# Reshaping a minibinder against an HsdR N-terminal domain protein

The surface covered by this binder centred on a short helical stretch of the target, where two lysines and a glutamate lay around a leucine. A loop arginine adjoined it, and a serine and an isoleucine from earlier in the chain lay to one side. The target was a type I restriction enzyme HsdR N-terminal domain-containing protein from Bacillota, and the binder was a 71-residue minibinder. All structures and binding effects here were computed, not measured, and may be mistaken.

Target sequence: NETGDIIDTLSGISLKDTPEERVRQRFIGILQTDYGYAKANIAREVPVQQGSKILLSTDEAEIRADIVVYANKKACLERDQGNILFVVECKKPTVTEGYTQLVSYINNTSAIGGVWTNGEGMYVYKKRNGGEIGLDEILTLPRY

Starting binder: QTAAEREARIDRVFDALDELDQGNEDAVEELKEIIRDSKSPEDKARLRRILQNYNPNDPAIQDLLRLLANQ

In silico complex, binder last:
Amino acid sequence: NETGDIIDTLSGISLKDTPEERVRQRFIGILQTDYGYAKANIAREVPVQQGSKILLSTDEAEIRADIVVYANKKACLERDQGNILFVVECKKPTVTEGYTQLVSYINNTSAIGGVWTNGEGMYVYKKRNGGEIGLDEILTLPRY
Amino acid sequence: QTAAEREARIDRVFDALDELDQGNEDAVEELKEIIRDSKSPEDKARLRRILQNYNPNDPAIQDLLRLLANQ
Repeated sequence: NETGDIIDTLSGISLKDTPEERVRQRFIGILQTDYGYAKANIAREVPVQQGSKILLSTDEAEIRADIVVYANKKACLERDQGNILFVVECKKPTVTEGYTQLVSYINNTSAIGGVWTNGEGMYVYKKRNGGEIGLDEILTLPRY
Repeated sequence: QTAAEREARIDRVFDALDELDQGNEDAVEELKEIIRDSKSPEDKARLRRILQNYNPNDPAIQDLLRLLANQ
């Protein structure tokens, strides 16, 4: 599906312009302008690992978190799953699924919570106390 | 101790990248020196990952990646 190119604001590379990519790029901007997270701490399309293995979907494709916000630049450059603050799941407009994916990303990393967005809605979650199954919705994403 | 020496080398890498962020081009030579001293496959893979995530489109970084691959 080629409708033109969009520029990844993190790396400057040219990407396919899709509705989901527009949501990802806009949210990367929001993280910086509205919440104060440093560009150097943000990564796009990060493979998720369990131990040393990259997790695969049932179709053998790499499972990737849409956006990851790391605690610092070193963690970001090393893709250190032990130093993630939170993850973001991006969907194209009108899609309402994705909670299970978000739970999986949080459970396989150090993230204490995450965000789901389709560009029209935004929901913020945190890990539940006393267990790792399911998430609690919270009112707002912390500012950095 | 080998683990401590490895982490000290990684600290030098991040210090050099911070110098590059500030426009100090002399940091490229420091990075070349670190690369030449990094012999194990594990050390080389870690450096490649850091450099690729830092700025893979920068010609100076591409030169460093080529140096790393050629030893």

In the binder's first helix, D11 formed a salt bridge with target K74, D18 and D21 paired with target K73, and F14 lay against target K74, L77 and E78. In its third helix, R46 paired with target E78, while I50, N53 and Y54 gathered around target L77. Each mutant was compared with the working design, the best sequence up to that point.

## 1. D to N at position 21

Changing D to N at position 21, in the first helix, gave a large predicted loss. The aspartate had formed a salt bridge with target K73, and the mutant could not be placed reliably on the target. Asparagine keeps the shape but not the charge, so reduced attraction to the lysine may have mattered, although this did not show that the bridge itself was indispensable.

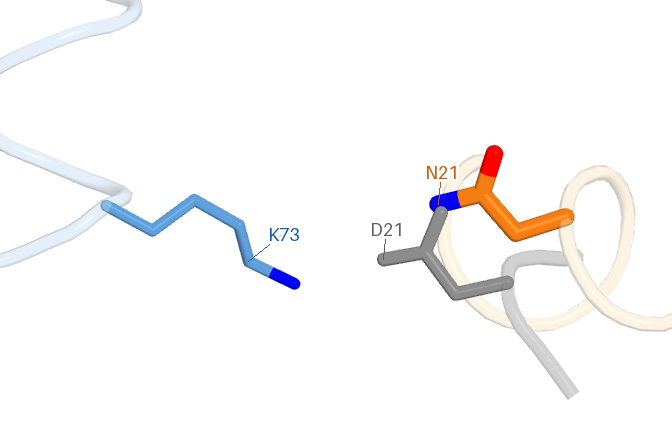
D to N at position 21 beside target K73, with the old side chain in gray, the new one in orange and the target in blue. Here and below, any dashes link polar atoms that lie close in one sampled model; the description keeps to bonds found in a majority of the models.

## 2. N to Y at position 57

With N to Y at position 57, in a binder loop, the mutant ranked about the same. The asparagine had only grazed target S11 and I13. Tyrosine settled against I13, but binder N53 lost a hydrogen bond to target R79, and the two effects may have cancelled. The substitution was not kept.

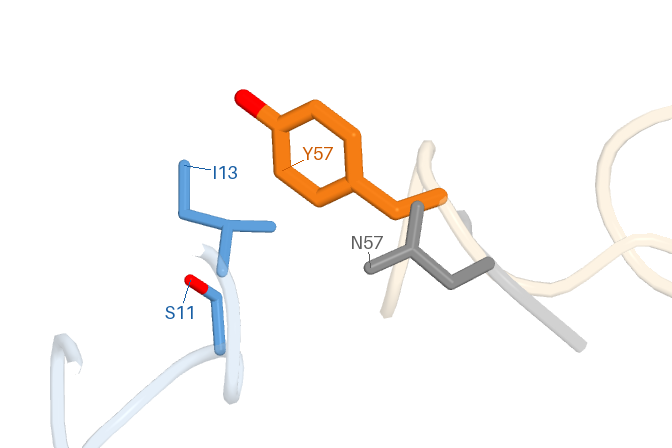
N to Y at position 57, with target S11 and I13.

## 3. R to M at position 49

The substitution of R to M at position 49, in the third helix, ranked far worse. The arginine had made only glancing contact with target L77 and E78, yet methionine left no dependable model of the complex. Such light contacts did not explain the result.

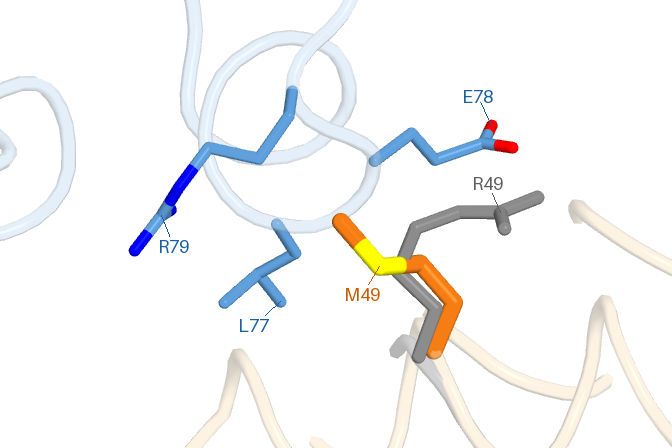
R to M at position 49, overlaid on the earlier pose near target L77, E78 and R79.

## 4. L to A at position 17

Trimming L to A at position 17, in the first helix, underperformed badly in silico. The leucine had just brushed target K73 and L77, and the mutant's placement was uncertain. Its nonpolar bulk may have supported the binder's own packing, which a lone methyl group could hardly do.

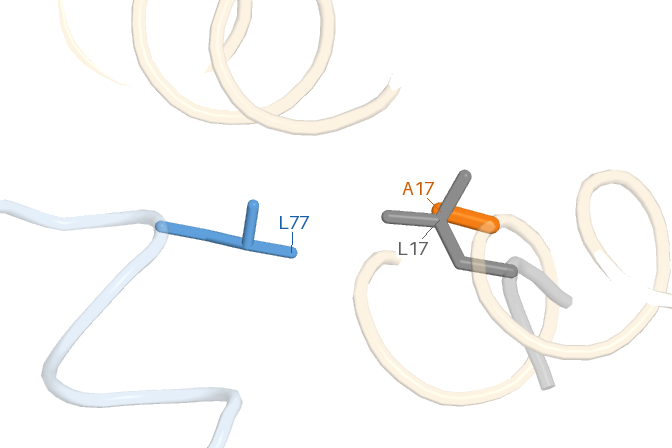
L to A at position 17, overlaid on the earlier pose beside target L77.

## 5. Y to F at position 54

The mutant with Y to F at position 54 ranked worse. This third-helix tyrosine had rested against target L77, and with phenylalanine the binding mode became doubtful. Only the hydroxyl was removed, which suggested a role for it beyond the ring's contact with the leucine.

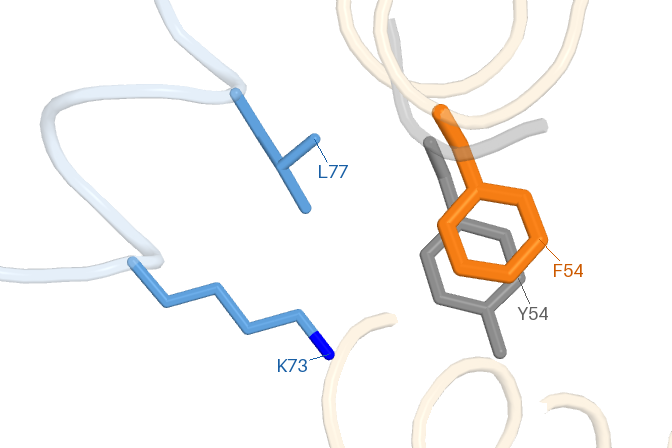
Y to F at position 54, with target K73 and L77.

## 6. D to S at position 18 and Y to A at position 54

Combining D to S at position 18 with Y to A at position 54 brought a large predicted loss. The original residues had supplied a salt bridge to target K73 and a ring against target L77, and no convincing complex emerged without them. The damage could not be assigned to either substitution alone.

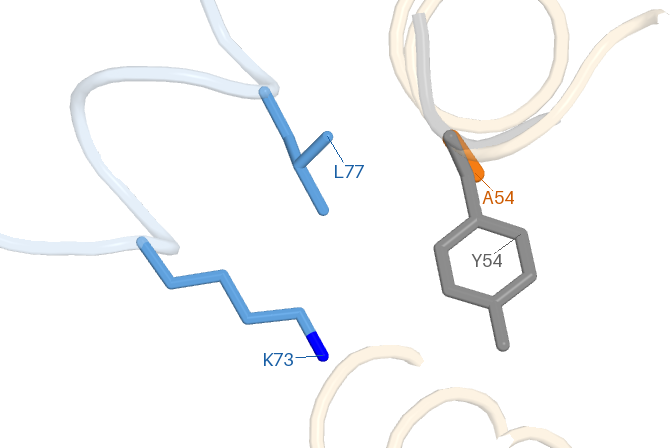
Y to A at position 54, overlaid on the earlier pose near target K73 and L77.

## 7. R to H at position 49

Changing R to H at position 49 also ranked far worse. The faint contacts with target L77 and E78 gave way to an unresolved binding mode. Histidine is mostly neutral and methionine is uncharged, so both results could reflect a need for arginine's charge or reach.

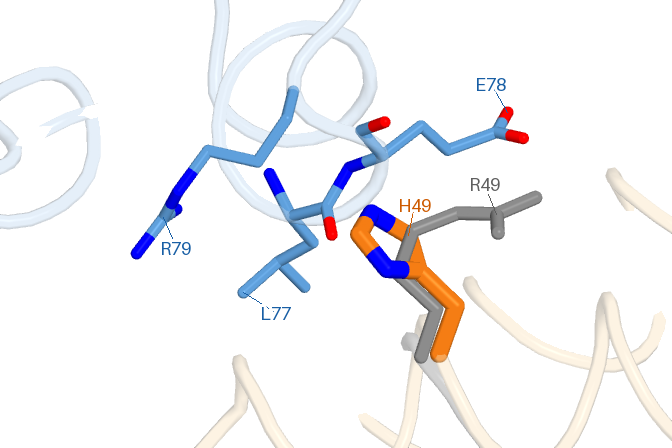
R to H at position 49, overlaid on the earlier pose near target L77, E78 and R79.

## 8. N to E at position 53

A large predicted loss followed N to E at position 53, in the third helix. The asparagine had nestled against target L77 and R79, hydrogen bonding to the L77 backbone and to R79. Glutamate might seem a natural partner for an arginine, but the mutant found no trustworthy fit. Its side chain is longer and cannot donate a hydrogen bond, and either difference could have spoiled the arrangement.

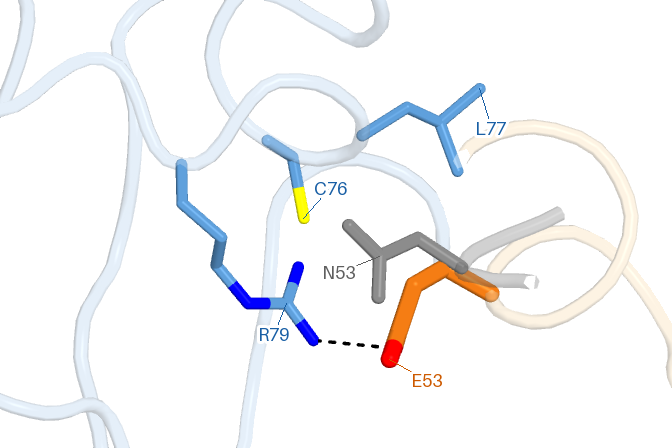
N to E at position 53, with target C76, L77 and R79.

## 9. F to N at position 14 and D to P at position 18

Together, F to N at position 14 and D to P at position 18 underperformed severely in silico. The phenylalanine had covered target K74, L77 and E78, and the aspartate had paired with target K73. The mutant had no reliable position on the target. A polar group in a packing site and a proline within a helix were both plausible causes.

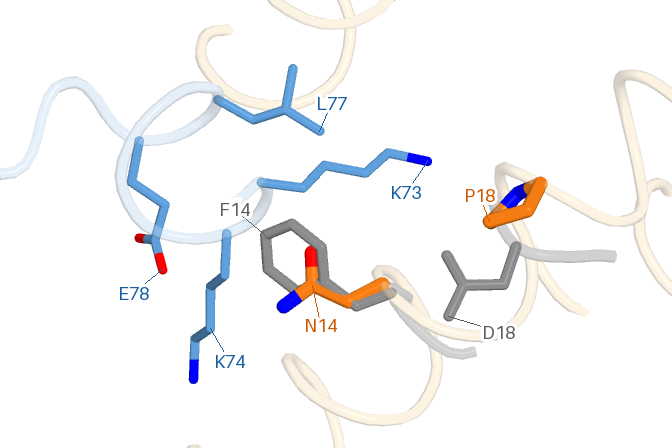
F to N at position 14 and D to P at position 18, overlaid on the earlier pose near target K73, K74, L77 and E78.

## 10. R to S at position 46

With R to S at position 46, the design ranked far worse. This third-helix arginine had formed a salt bridge with target E78 while lying close to the like-charged target K74. Serine left the complex poorly defined, suggesting that the bridge was worth more than any relief from repulsion.

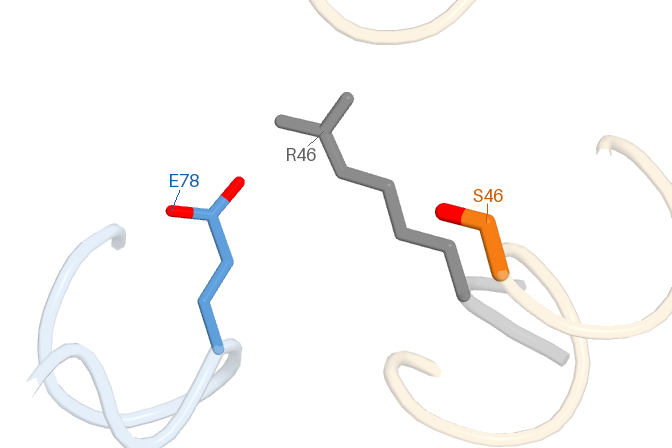
R to S at position 46, with target E78.

## 11. L to I at position 17

Changing L to I at position 17 gave a predicted gain. Where leucine had only skimmed target K73 and L77, isoleucine sat against L77. The two side chains are the same size but branch differently, so the benefit probably came from shape, with the bulk that alanine had lacked preserved. This mutant became the working design.

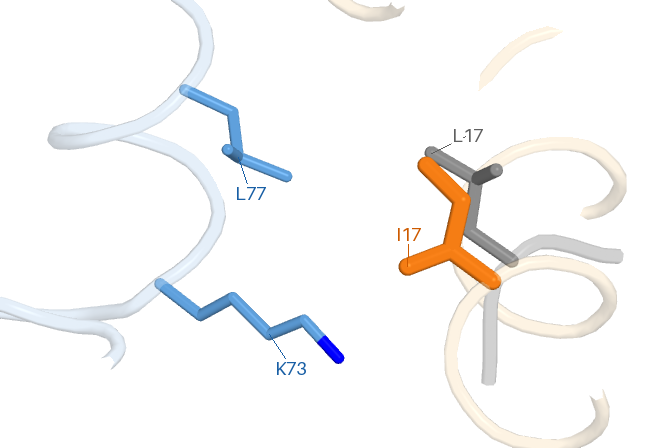
L to I at position 17, with target K73 and L77.

## 12. F to V at position 14 and D to S at position 18

The pairing of F to V at position 14 with D to S at position 18 outperformed the working design in silico. Valine kept the contacts with target K74 and L77 and exchanged E78 for K73, while serine replaced the salt bridge to K73 with a hydrogen bond. Elsewhere, binder N53 gained a backbone hydrogen bond to target R79. Binder D21 lost its bridge to target K73, and binder R49 lost a hydrogen bond to the backbone of target E78.

These scattered changes suggested that the smaller side chains let the binder settle differently, though neither could be credited alone. Both were carried forward alongside I17.

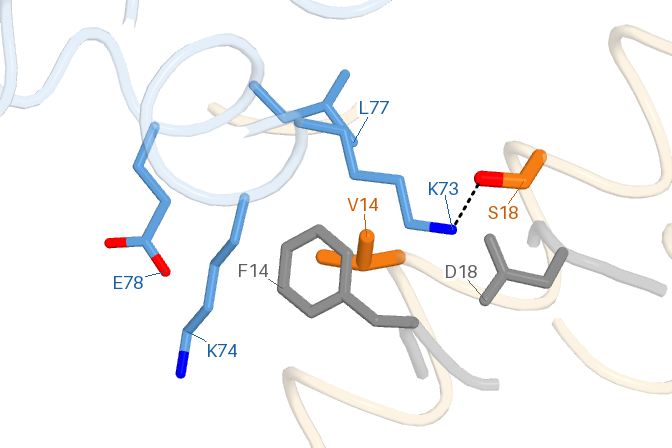
F to V at position 14 and D to S at position 18, with target K73, K74, L77 and E78.

## 13. N to Y at position 57

Repeated in the new working design, N to Y at position 57 ranked better. The asparagine by now lay against target I13, and tyrosine kept that contact while binder N55 gained one with target S11. Unlike in mutant 2, binder N53 lost no hydrogen bond. The intervening substitutions may have positioned the loop to benefit from a ring against the nonpolar isoleucine. Y57 joined the working design.

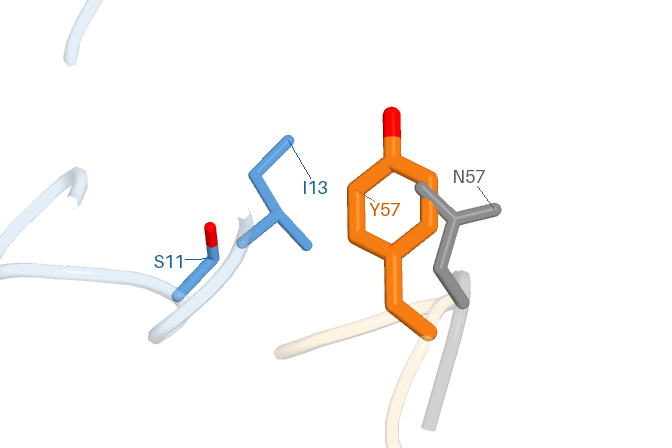
N to Y at position 57, with target S11 and I13.

## 14. Y to W at position 57

Enlarging Y to W at position 57 caused a large predicted loss. Tyrosine had fitted against target I13, whereas the tryptophan mutant could not be placed with any certainty. The double ring may have been too bulky for this site.

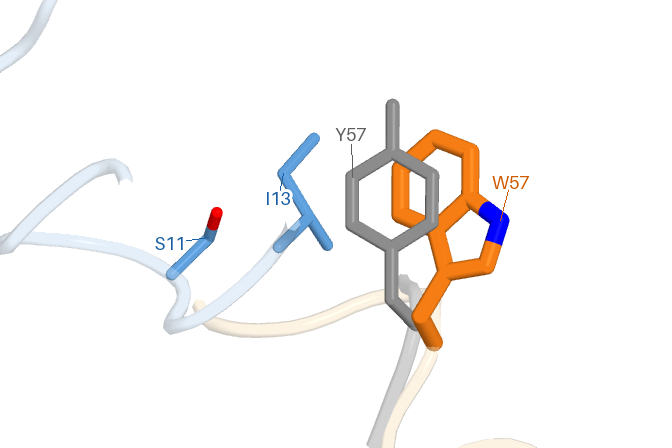
Y to W at position 57, overlaid on the earlier pose near target S11 and I13.

## 15. Y to V at position 54

The substitution of Y to V at position 54 ranked far worse. Valine scarcely reached target L77, where the ring had rested. Binder I17 also lost its packing with L77, N53 its backbone hydrogen bond to target R79, and N55 its packing with target S11. Together with the phenylalanine result, this suggested that the whole tyrosine helped to seat the interface.

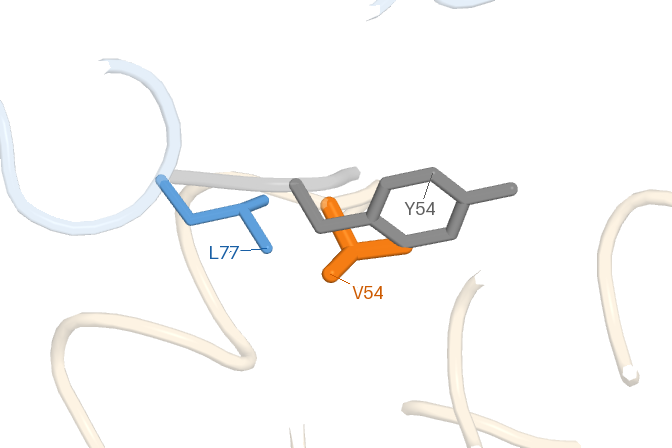
Y to V at position 54, with target L77.

## 16. N to E at position 53

In this later background, N to E at position 53 again underperformed heavily in silico. The asparagine had touched and hydrogen bonded to both target L77 and R79, and glutamate yielded no credible complex. Two such results pointed to a need for the short, neutral amide.

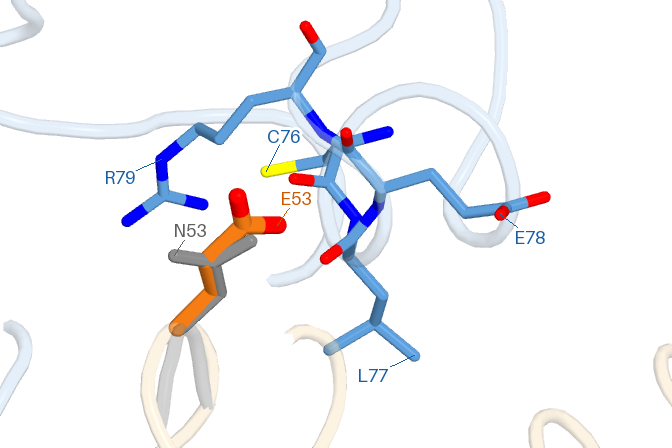
N to E at position 53, overlaid on the earlier pose near target C76, L77, E78 and R79.

## 17. D to T at position 11 and I to Q at position 50

The mutant carrying D to T at position 11 and I to Q at position 50 showed a large predicted loss. The aspartate had paired with target K74, and the isoleucine had lain across target L77 and E78. The new binding mode was unclear. Either the missing charge or a polar amide beside the leucine could have been responsible.

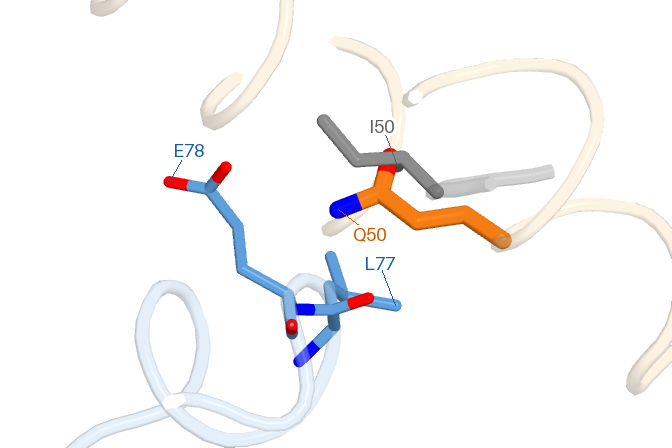
I to Q at position 50, overlaid on the earlier pose near target L77 and E78.

## 18. I to R at position 10 and D to H at position 15

Changing I to R at position 10 and D to H at position 15, both in the first helix, ranked far worse. In the working design, I10 leaned on target K74 and D15 formed a salt bridge with target K73. The mutant gave no dependable arrangement. Both substitutions made a surface facing two lysines more positive, a likely liability, but their effects were not separated.

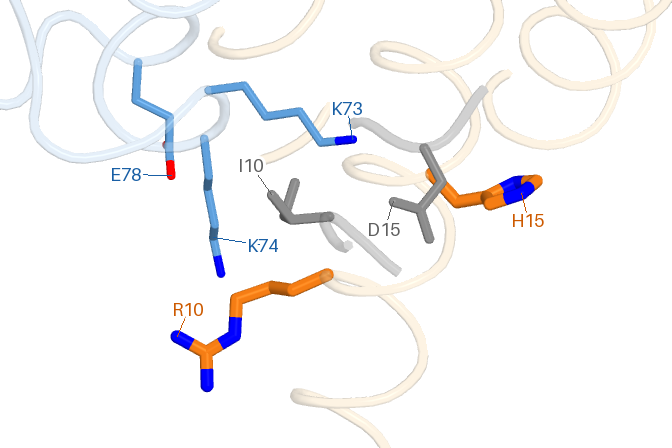
I to R at position 10 and D to H at position 15, overlaid on the earlier pose near target K73, K74 and E78.

## 19. E to Y at position 7

The substitution of E to Y at position 7, in the first helix, produced a large predicted loss. The glutamate had paired with target K74 despite lying near the like-charged target E78. With tyrosine the binder's placement became unreliable, suggesting that a neutral ring could not replace that attraction.

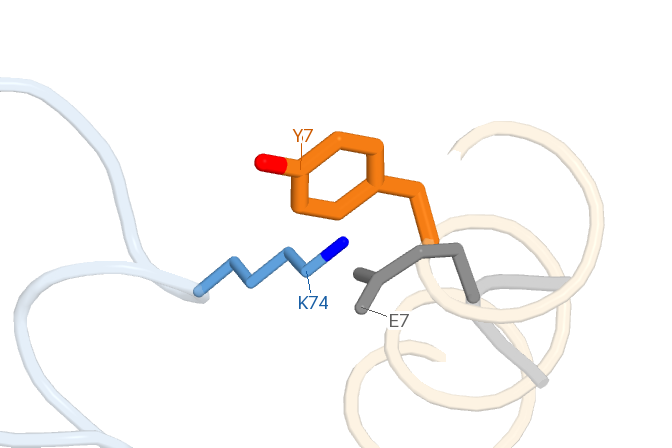
E to Y at position 7, overlaid on the earlier pose beside target K74.

## The final design

The best design overall was mutant 13, which ranked far better than the start and had a confidently predicted interface. It carried F to V at position 14, L to I at position 17, D to S at position 18 and N to Y at position 57.

Final binder: QTAAEREARIDRVVDAISELDQGNEDAVEELKEIIRDSKSPEDKARLRRILQNYNPYDPAIQDLLRLLANQ

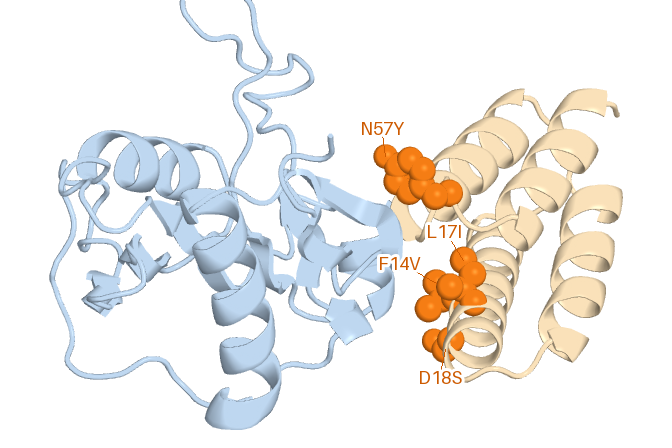
The final complex, with the target in pale blue, the binder in pale orange and the side chains that differ from the start as orange spheres.

## What this target wants from a binder

The predictions favored a nonpolar cluster around target L77, built from binder V14, I17, I50 and Y54. Isoleucine was preferred at position 17, and tyrosine over phenylalanine or valine at position 54. Beside them, asparagine at position 53 supplied hydrogen bonds to the target's L77 backbone and to R79.

Around that cluster, they favored complementary charges. Binder E7 and D11 paired with target K74, with I10 packed alongside. Binder D15 and the polar S18 met target K73, and binder R46 paired with target E78. In the loop, binder N55 met target S11 and Y57 covered target I13, although that tyrosine helped only after the first helix had changed.

The predictions disfavored glutamate at position 53, tryptophan at 57, alanine at 17, and the uncharged or mostly neutral replacements tried at 7, 21, 46 and 49. Paired substitutions gave weaker grounds for avoiding polar groups in the nonpolar cluster, proline in the first helix, and added positive charge opposite the target's lysines.